# Nanobody substitutions against leucyl/phenylalanyl-tRNA--protein transferase

The target is leucyl/phenylalanyl-tRNA--protein transferase from Paracoccaceae.

Target sequence: APLARLYAQLHRAGHAHAVDVRYDGAFAGGIFGVTLGAAFFGESMMSARTNGSKMALLWISSHLARCGFTLFDTQFLTPHLQRMGGLEIPRADYRLMLADALSRRADLSSHPLPTAGQLWQEITQTS

Starting nanobody, numbered sequentially along the chain: DVQLQASGGGSVQAGGSLRLSCVASQNIDKFSFLGWYRQVPGSQRERVALINGDKLHYAGSVEGRFTISRDNAKNSIYLQMNNLKPEDSAVYYCRAFTLLSYWGQGTQVTVSS

Modelled complex:
Amino acid sequence: APLARLYAQLHRAGHAHAVDVRYDGAFAGGIFGVTLGAAFFGESMMSARTNGSKMALLWISSHLARCGFTLFDTQFLTPHLQRMGGLEIPRADYRLMLADALSRRADLSSHPLPTAGQLWQEITQTS
Amino acid sequence: DVQLQASGGGSVQAGGSLRLSCVASQNIDKFSFLGWYRQVPGSQRERVALINGDKLHYAGSVEGRFTISRDNAKNSIYLQMNNLKPEDSAVYYCRAFTLLSYWGQGTQVTVSS
């Protein structure tokens, strides 16, 4: 199946993390950010193929939830992207969510990245 | 998937009271935040009240008049609204969230002068 040729890799250097999505070994897209407590701060995205960065976003979002993160801050990526997929956070809520996330601990290495098949199943089963 | 069912809205004269209820399809213990928001047509939703663990947060316009509470055994979130004013008229939405947010379908509150 095409999903067997699609996979993601997690790269880490201290608190900095990147997820890159690959198809048949070739880079398709990625997202880079930093962690603090249970928050992940998205800093940049890149796409080498159509929808590559969107796939990376879906992958990191699933992975963050699996690892117990409580805040995904995308405000530095793009305002357009922040308003897509229900990721917009009202300003008043942000401070409370940040304080809560910083009081917790989570680690992107605590679980393996989902496989493409697992990610596909989540997308098709989300109501 | 978590479903939230809001109820308890209605029409009331200024000075009156209403109690909103929101029943979740799963245990509400797992959420970092439980809250009520409201929206009038043409405006963004605004936070009315929020529970974060032992901490309660209220919008300044409702503090002292509204009380948020929870009943974990019934998987329910409540908003007691006292001394209602016409400016409290809105659709009220319950919300439960950690990383992902889940919203109720909304319940209309109309306060006449």

All structures and binding effects described here come from computed models of the complex, not from measurements.

## 1. What does H57Y/L100Y do to the starting design?

Computed binding goes up, and this variant becomes the parent, the design on which further substitutions are made. In CDR2, Y57 lies against target L96, as histidine does. In CDR3, leucine 100 has no stable partner, whereas tyrosine reaches target L87. The added nonpolar contact plausibly helps, though neither substitution is tested alone.

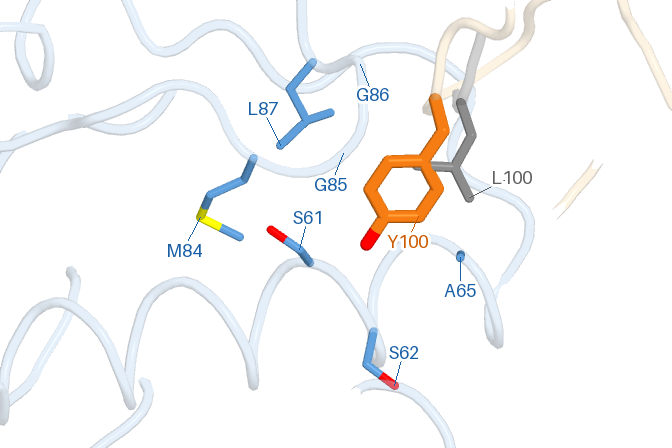
L100Y near target A65, G85 and L87, with the old side chain gray, the new one orange and target residues blue. Each close-up shows one of several predicted models, with close polar atoms joined by dashes; the text counts only contacts that most of the models share.

## 2. How does K30E/S32N/Y100F fare?

It is expected to enhance affinity and becomes the parent. In CDR1, neither residue at position 30 engages the target, but N32 turns serine's marginal contacts into hydrogen bonds with target D100 and R104. Binder F100 keeps target L87 and adds A65 and G85, while binder D1 and L99 pick up target T126 and T70, respectively. An amide beside charged residues and a plain ring on a nonpolar patch may both contribute.

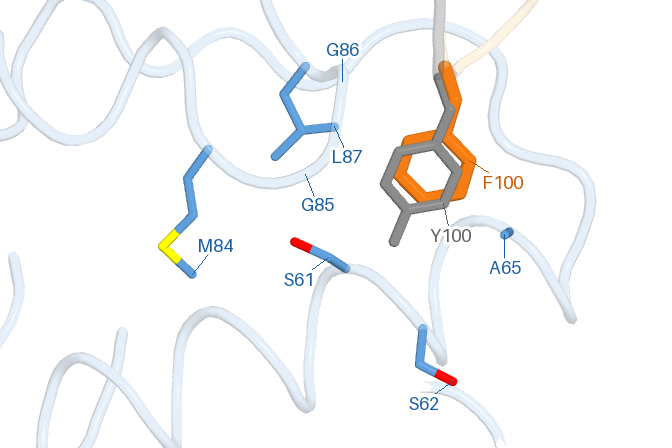
Y100F beside target A65, G85 and L87.

## 3. What follows from N32E/N52Y/L99M?

Computed binding drops sharply, and the variant cannot be placed reliably on the target. In the parent, N32 and CDR2 residue N52 both hydrogen-bond to target D100, while L99 nestles among target L64, A65, T70, L71 and F72. Glutamate may repel the aspartate, and the other replacements may fit poorly, but their effects cannot be separated.

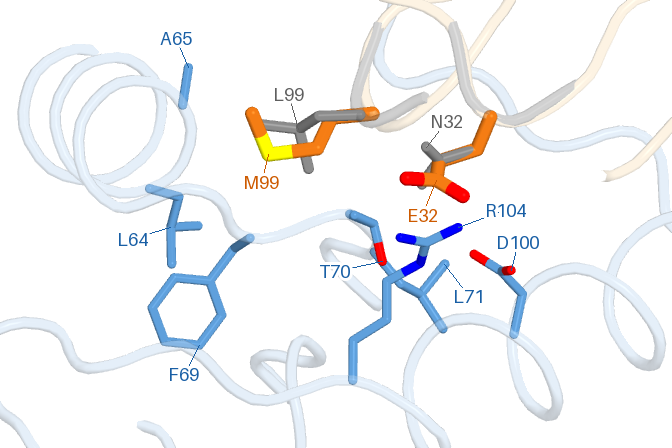
L99M and N32E overlaid on the parent's pose, with target L64, L71, D100 and R104.

## 4. How does F97M/L99I/F100Y compare with the parent?

These CDR3 substitutions are expected to reduce affinity. The binder's new methionine still meets target M97. I99 gains target S61 and F69 but loses F72, and Y100 gives up target A65 while hydrogen-bonding to the S61 backbone. Elsewhere, binder N32 loses its bond to target D100 and binder T98 leaves target T70, losses that may outweigh the gains.

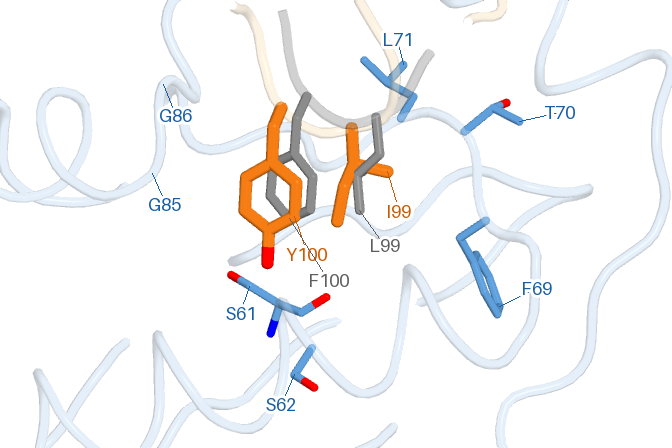
L99I and F100Y with target S61, F69, T70 and G85.

## 5. What happens with N32D/L99V?

Predicted affinity falls steeply, and no dependable model of the complex emerges. Aspartate puts a negative charge where the parent's N32 bonds to target D100, and valine shortens the side chain that reaches target L64 and F72. Repulsion, an underfilled pocket or both could be responsible.

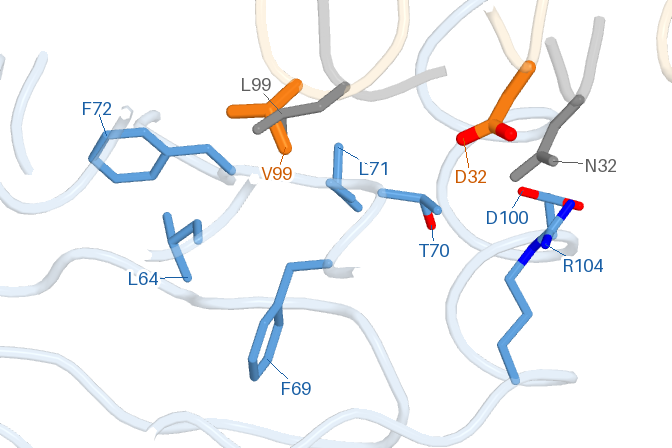
L99V and N32D with target L64, F72, D100 and R104.

## 6. What is the effect of N52S/F97K/T98L?

Computed binding goes down. The shorter S52 only grazes target D100, losing asparagine's hydrogen bond. K97 stays against target M97 and bonds to the backbone of target T70, but L98 makes less contact with T70 than threonine does. Binder R95 also loses target P90. The new hydrogen bond apparently does not make up for the looser fit.

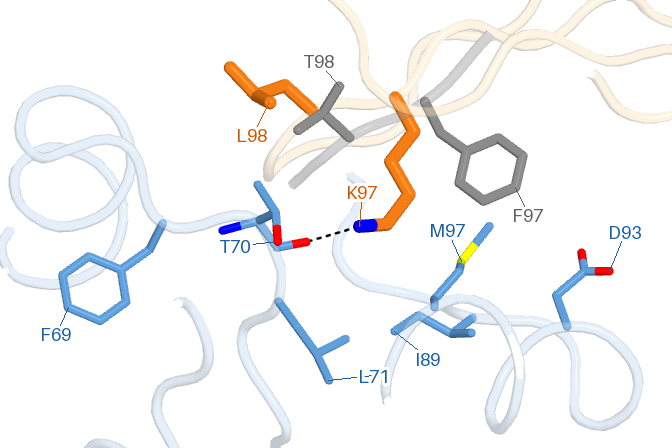
F97K and T98L near target F69, T70 and M97.

## 7. What does T98I do on its own?

It is expected to reduce affinity greatly. The parent's T98, in CDR3, rests against target T70, while the variant has no trustworthy placement. Isoleucine keeps threonine's branching but adds bulk and lacks its hydroxyl, so small size or polarity may matter here.

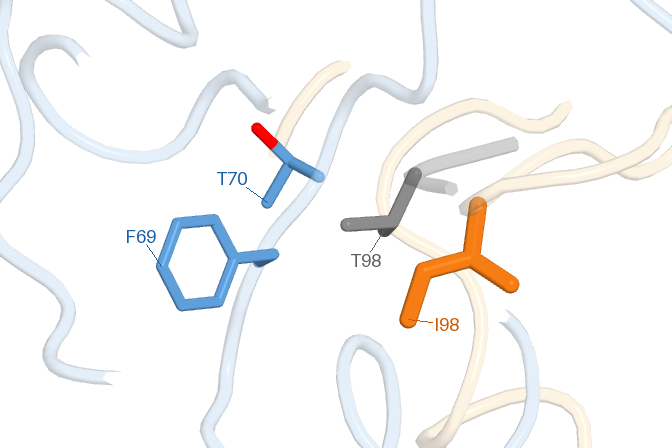
T98I beside target F69 and T70.

## 8. How does the design respond to F33Y/Y57T/F100G?

Computed binding goes far down. In CDR1, Y33 gains a hydrogen bond to target D100 but loses target L96. Binder T57 also lets go of L96, and G100 has no side chain to cover target A65, G85 and L87. The backbone bond between binder S101 and target G86 disappears too. Removing two aromatic rings probably costs more than the added hydroxyl returns.

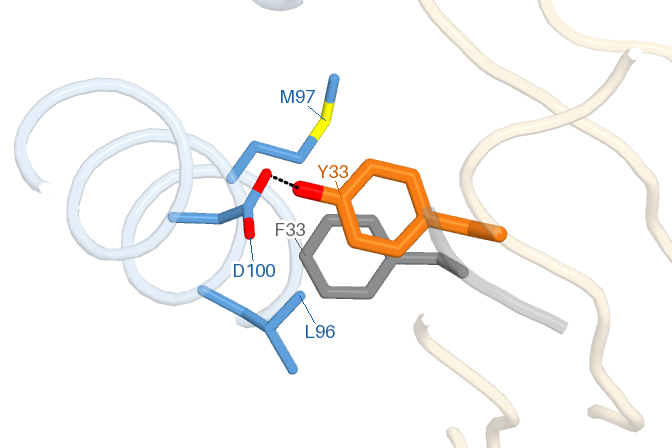
F33Y with target L96, M97 and D100.

## 9. Where does N32S/L50S/F100Y lead?

It leads to much weaker predicted binding, with no reliable arrangement of the complex. Serine removes the amide that bonds to target D100 and R104. Yet S32 and Y100 are both tolerated in the design from trial 1, which casts suspicion on L50S without isolating it. Binder L50 only brushes target L96, so its role may be to support CDR2.

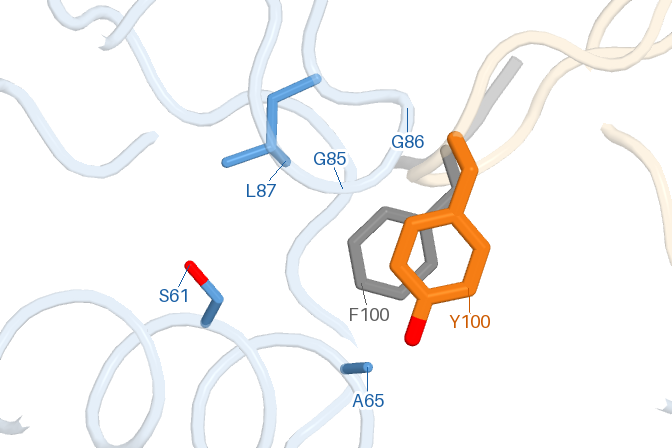
F100Y overlaid on the parent's pose, near target A65, G85 and L87.

## 10. What comes of Y57S/F100M?

The pair is expected to reduce affinity substantially. In the parent, Y57 covers target L96 and F100 covers target A65, G85 and L87; neither replacement holds a lasting contact. Serine is probably too short, and flexible methionine may be a poor stand-in for a flat ring despite being nonpolar.

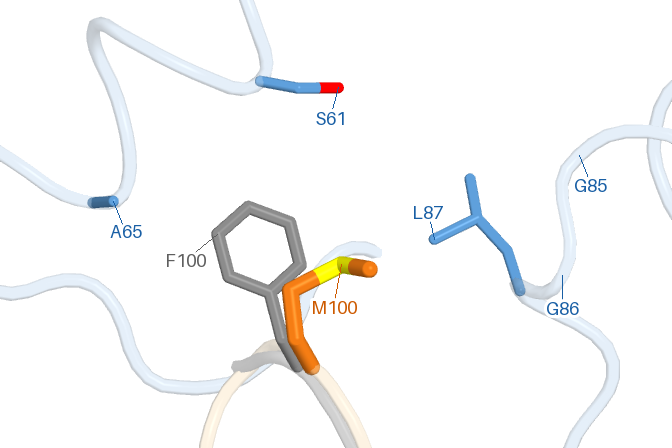
F100M beside target A65, G85 and L87.

## 11. How does L50G/F100Y/S101T turn out?

Computed binding declines steeply, and the binder's position becomes too uncertain to read contacts. Glycine at 50 may loosen CDR2, while a branched threonine at 101 could disturb the parent's backbone bond to target G86. Tyrosine at 100 is compatible with a defined complex in other trials, so it seems unlikely to be the whole cause.

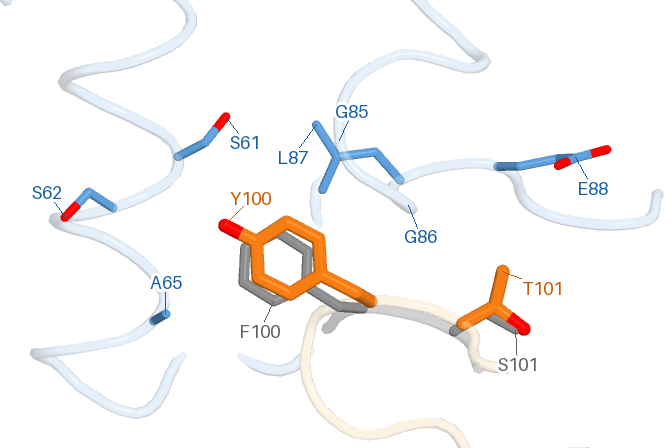
F100Y and S101T overlaid on the parent's pose, with target G85, G86, L87 and E88.

## 12. What does T98F change?

It lowers computed binding by a wide margin. The ring meets target A65 in place of threonine's partner, T70. Binder F97 and F100 gain target L71 and F72, respectively, but N32 loses its bond to target D100, R95 loses target P90, and D1 loses target T126. Together with T98I, this suggests that a larger nonpolar residue here upsets how the loop sits.

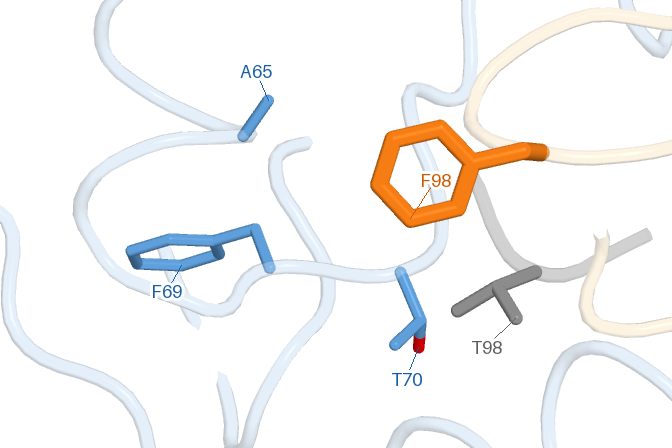
T98F with target A65, F69 and T70.

## 13. What is predicted for F33L/F97A/L99F?

A large loss of affinity is predicted, and the binder docks differently. L33 keeps target M97 but trades L96 and D100 for I89, while A97 loses touch with the target. F99 retains target L64 and F72 within a different group that includes F40, L57 and I60. Its extensive nonpolar contacts apparently cannot offset the changes elsewhere.

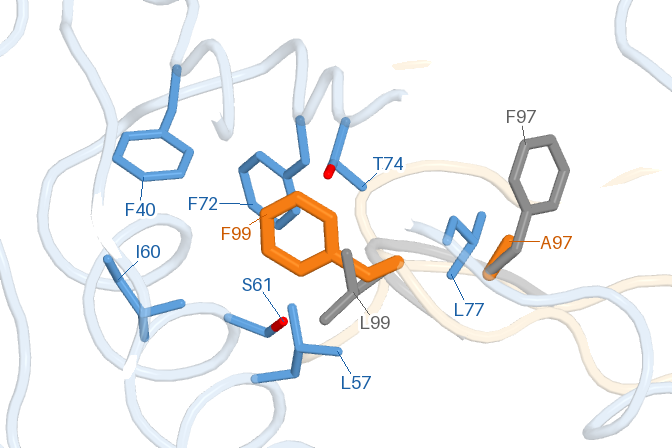
L99F and F97A with the parent overlaid on the variant's pose, near target F40, L57, I60 and F72.

## 14. How does L50Y/F97D/S101I affect the design?

It is expected to reduce affinity severely, and the model settles on no credible complex. Aspartate replaces the ring lying against target M97 and brings a negative charge near target D93, a likely mismatch. Extra bulk at binder positions 50 and 101 may also interfere.

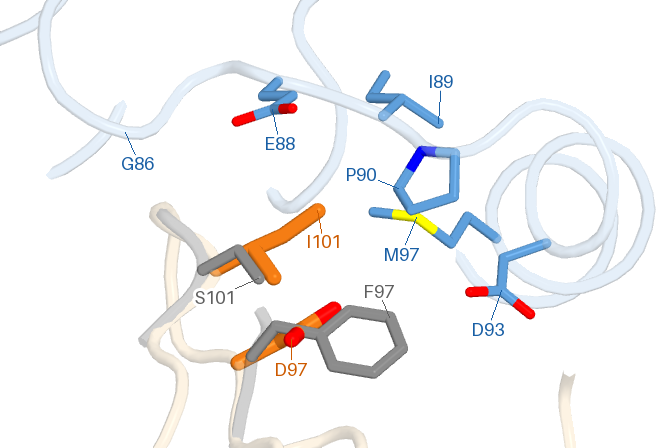
S101I and F97D overlaid on the parent's pose, with target G86, I89, D93 and M97.

## 15. What happens with N52K alone?

Computed binding goes down sharply. Lysine might seem a natural partner for target D100, which hydrogen-bonds to the parent's N52, but the variant cannot be docked with confidence. The site may need asparagine's particular length and geometry more than an opposite charge.

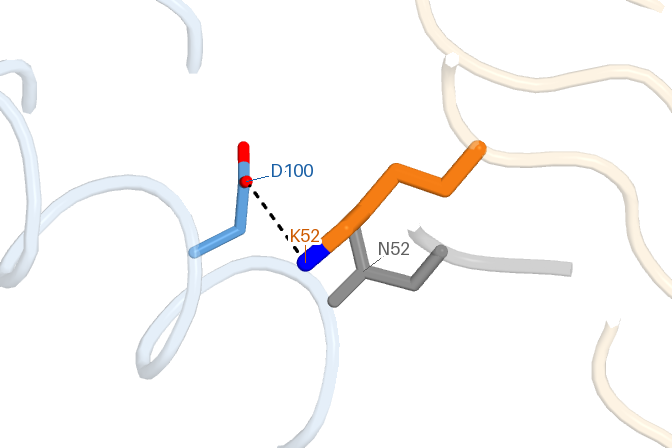
N52K beside target D100.

## 16. How does D29S/L99I/S101N fare?

Predicted affinity decreases. Position 29 in CDR1 has no regular partner either way. I99 exchanges target A65 for F69, and N101 loses serine's backbone bond to target G86. As in trial 4, binder N32 gains target T70 but loses its D100 bond, and binder T98 leaves T70. The shared L99I may be involved, though it is not isolated.

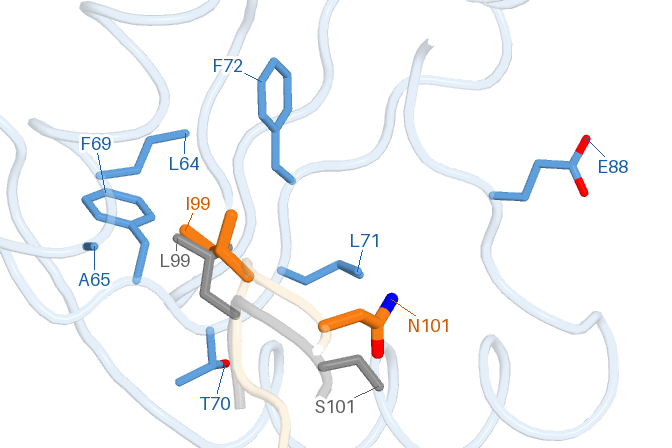
L99I and S101N with target L64, A65, F69 and E88.

## 17. What does F33M do by itself?

It is expected to reduce affinity markedly, leaving the binding geometry unresolved. The parent's F33 spans L96, M97 and D100 on a target helix. Methionine keeps the nonpolar character but presumably cannot supply the same broad, rigid face.

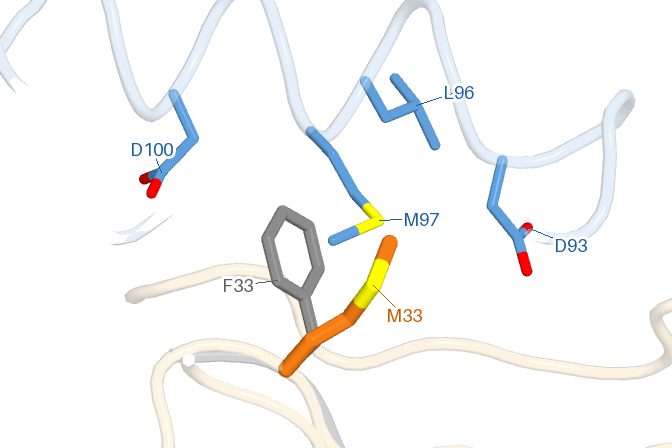
F33M overlaid on the parent's pose, near target L96, M97 and D100.

## 18. What is the effect of R95L?

Computed binding goes up, and the variant becomes the parent. At the base of CDR3, arginine contacts target P90 and forms a salt bridge with target D93; leucine instead lies against target I89, and the binder shifts. In its framework, Y37 gains target P90, R45 forms a salt bridge with target E88, and R47 presses against target D93. Binder D1, T98 and F100 lose target T126, T70 and A65, respectively. The smaller, nonpolar residue may let the framework settle closer, with R47 still there to pair with the aspartate.

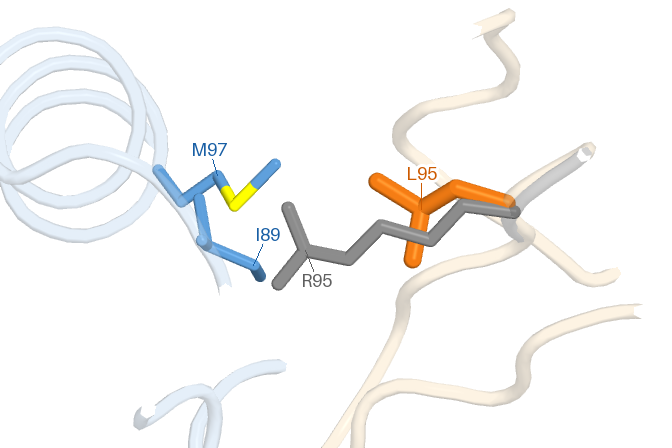
R95L with the previous binder overlaid on the variant's pose, beside target I89 and M97.

## 19. How does F97V/T98N/L99I compare with the parent?

It is expected to reduce affinity, so the parent stays. V97 keeps target M97 but lacks phenylalanine's reach to L71 and I89. Binder position 98 remains marginal. I99 swaps side-chain contact with target A65 for F72 and loses the backbone bond to target T70, while binder N32 again loses its bond to target D100. Thinner packing and lost hydrogen bonds may both count.

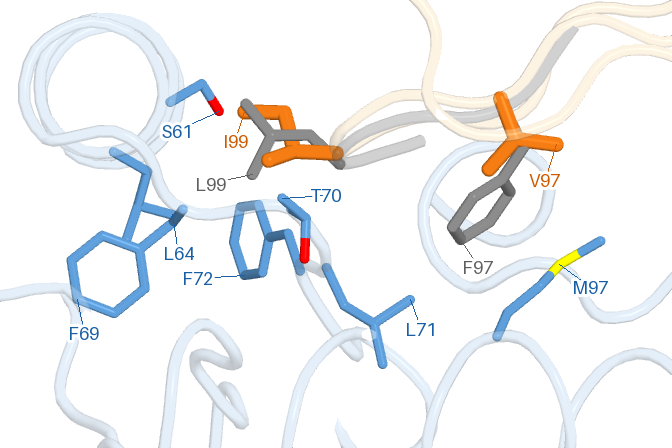
L99I and F97V with target L64, T70, L71, F72 and M97.

## Which design comes out ahead?

The design from trial 18 is the best overall, with far stronger predicted binding than the start and a confidently modelled interface. It carries K30E/S32N/H57Y/R95L/L100F.

Final sequence: DVQLQASGGGSVQAGGSLRLSCVASQNIDEFNFLGWYRQVPGSQRERVALINGDKLYYAGSVEGRFTISRDNAKNSIYLQMNNLKPEDSAVYYCLAFTLFSYWGQGTQVTVSS

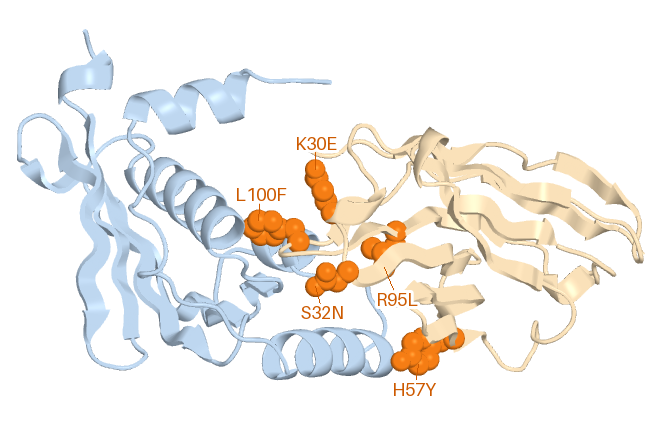
The whole final complex, with the target pale blue, the binder pale orange and side chains that differ from the start as orange spheres.

## What does this target want from a binder?

The predictions favor a largely nonpolar CDR3 of a specific shape. Binder L95 meets target I89, and F97 spans target L71, I89 and M97. L99 fits among target L64, A65, F69, T70 and L71, with backbone bonds to T70 and F72. Position 100 favors a ring: in the final model, F100 lies against target S61, F72 and M84, while neighboring S101 bonds to the backbone of target R83 and M84.

Along the target helix bearing L96, M97 and D100, the models favor aromatic F33 and Y57 on the binder, plus a neutral amide, N32, to bond with the aspartate. The framework contributes too: Y37 and R47 engage target D93, R45 pairs with target E88, and W103 covers target E88 and I89.

Single substitutions argue most clearly against larger nonpolar residues at binder position 98, lysine at 52 and methionine at 33. Combined trials suggest, less firmly, avoiding acids at 32, small residues at 57, and replacements for L50, F97, L99 or S101. Charge pairing alone is a poor guide here: computed binding goes down with a lysine beside target D100, yet goes up when the binder's salt-bridging R95 gives way to leucine.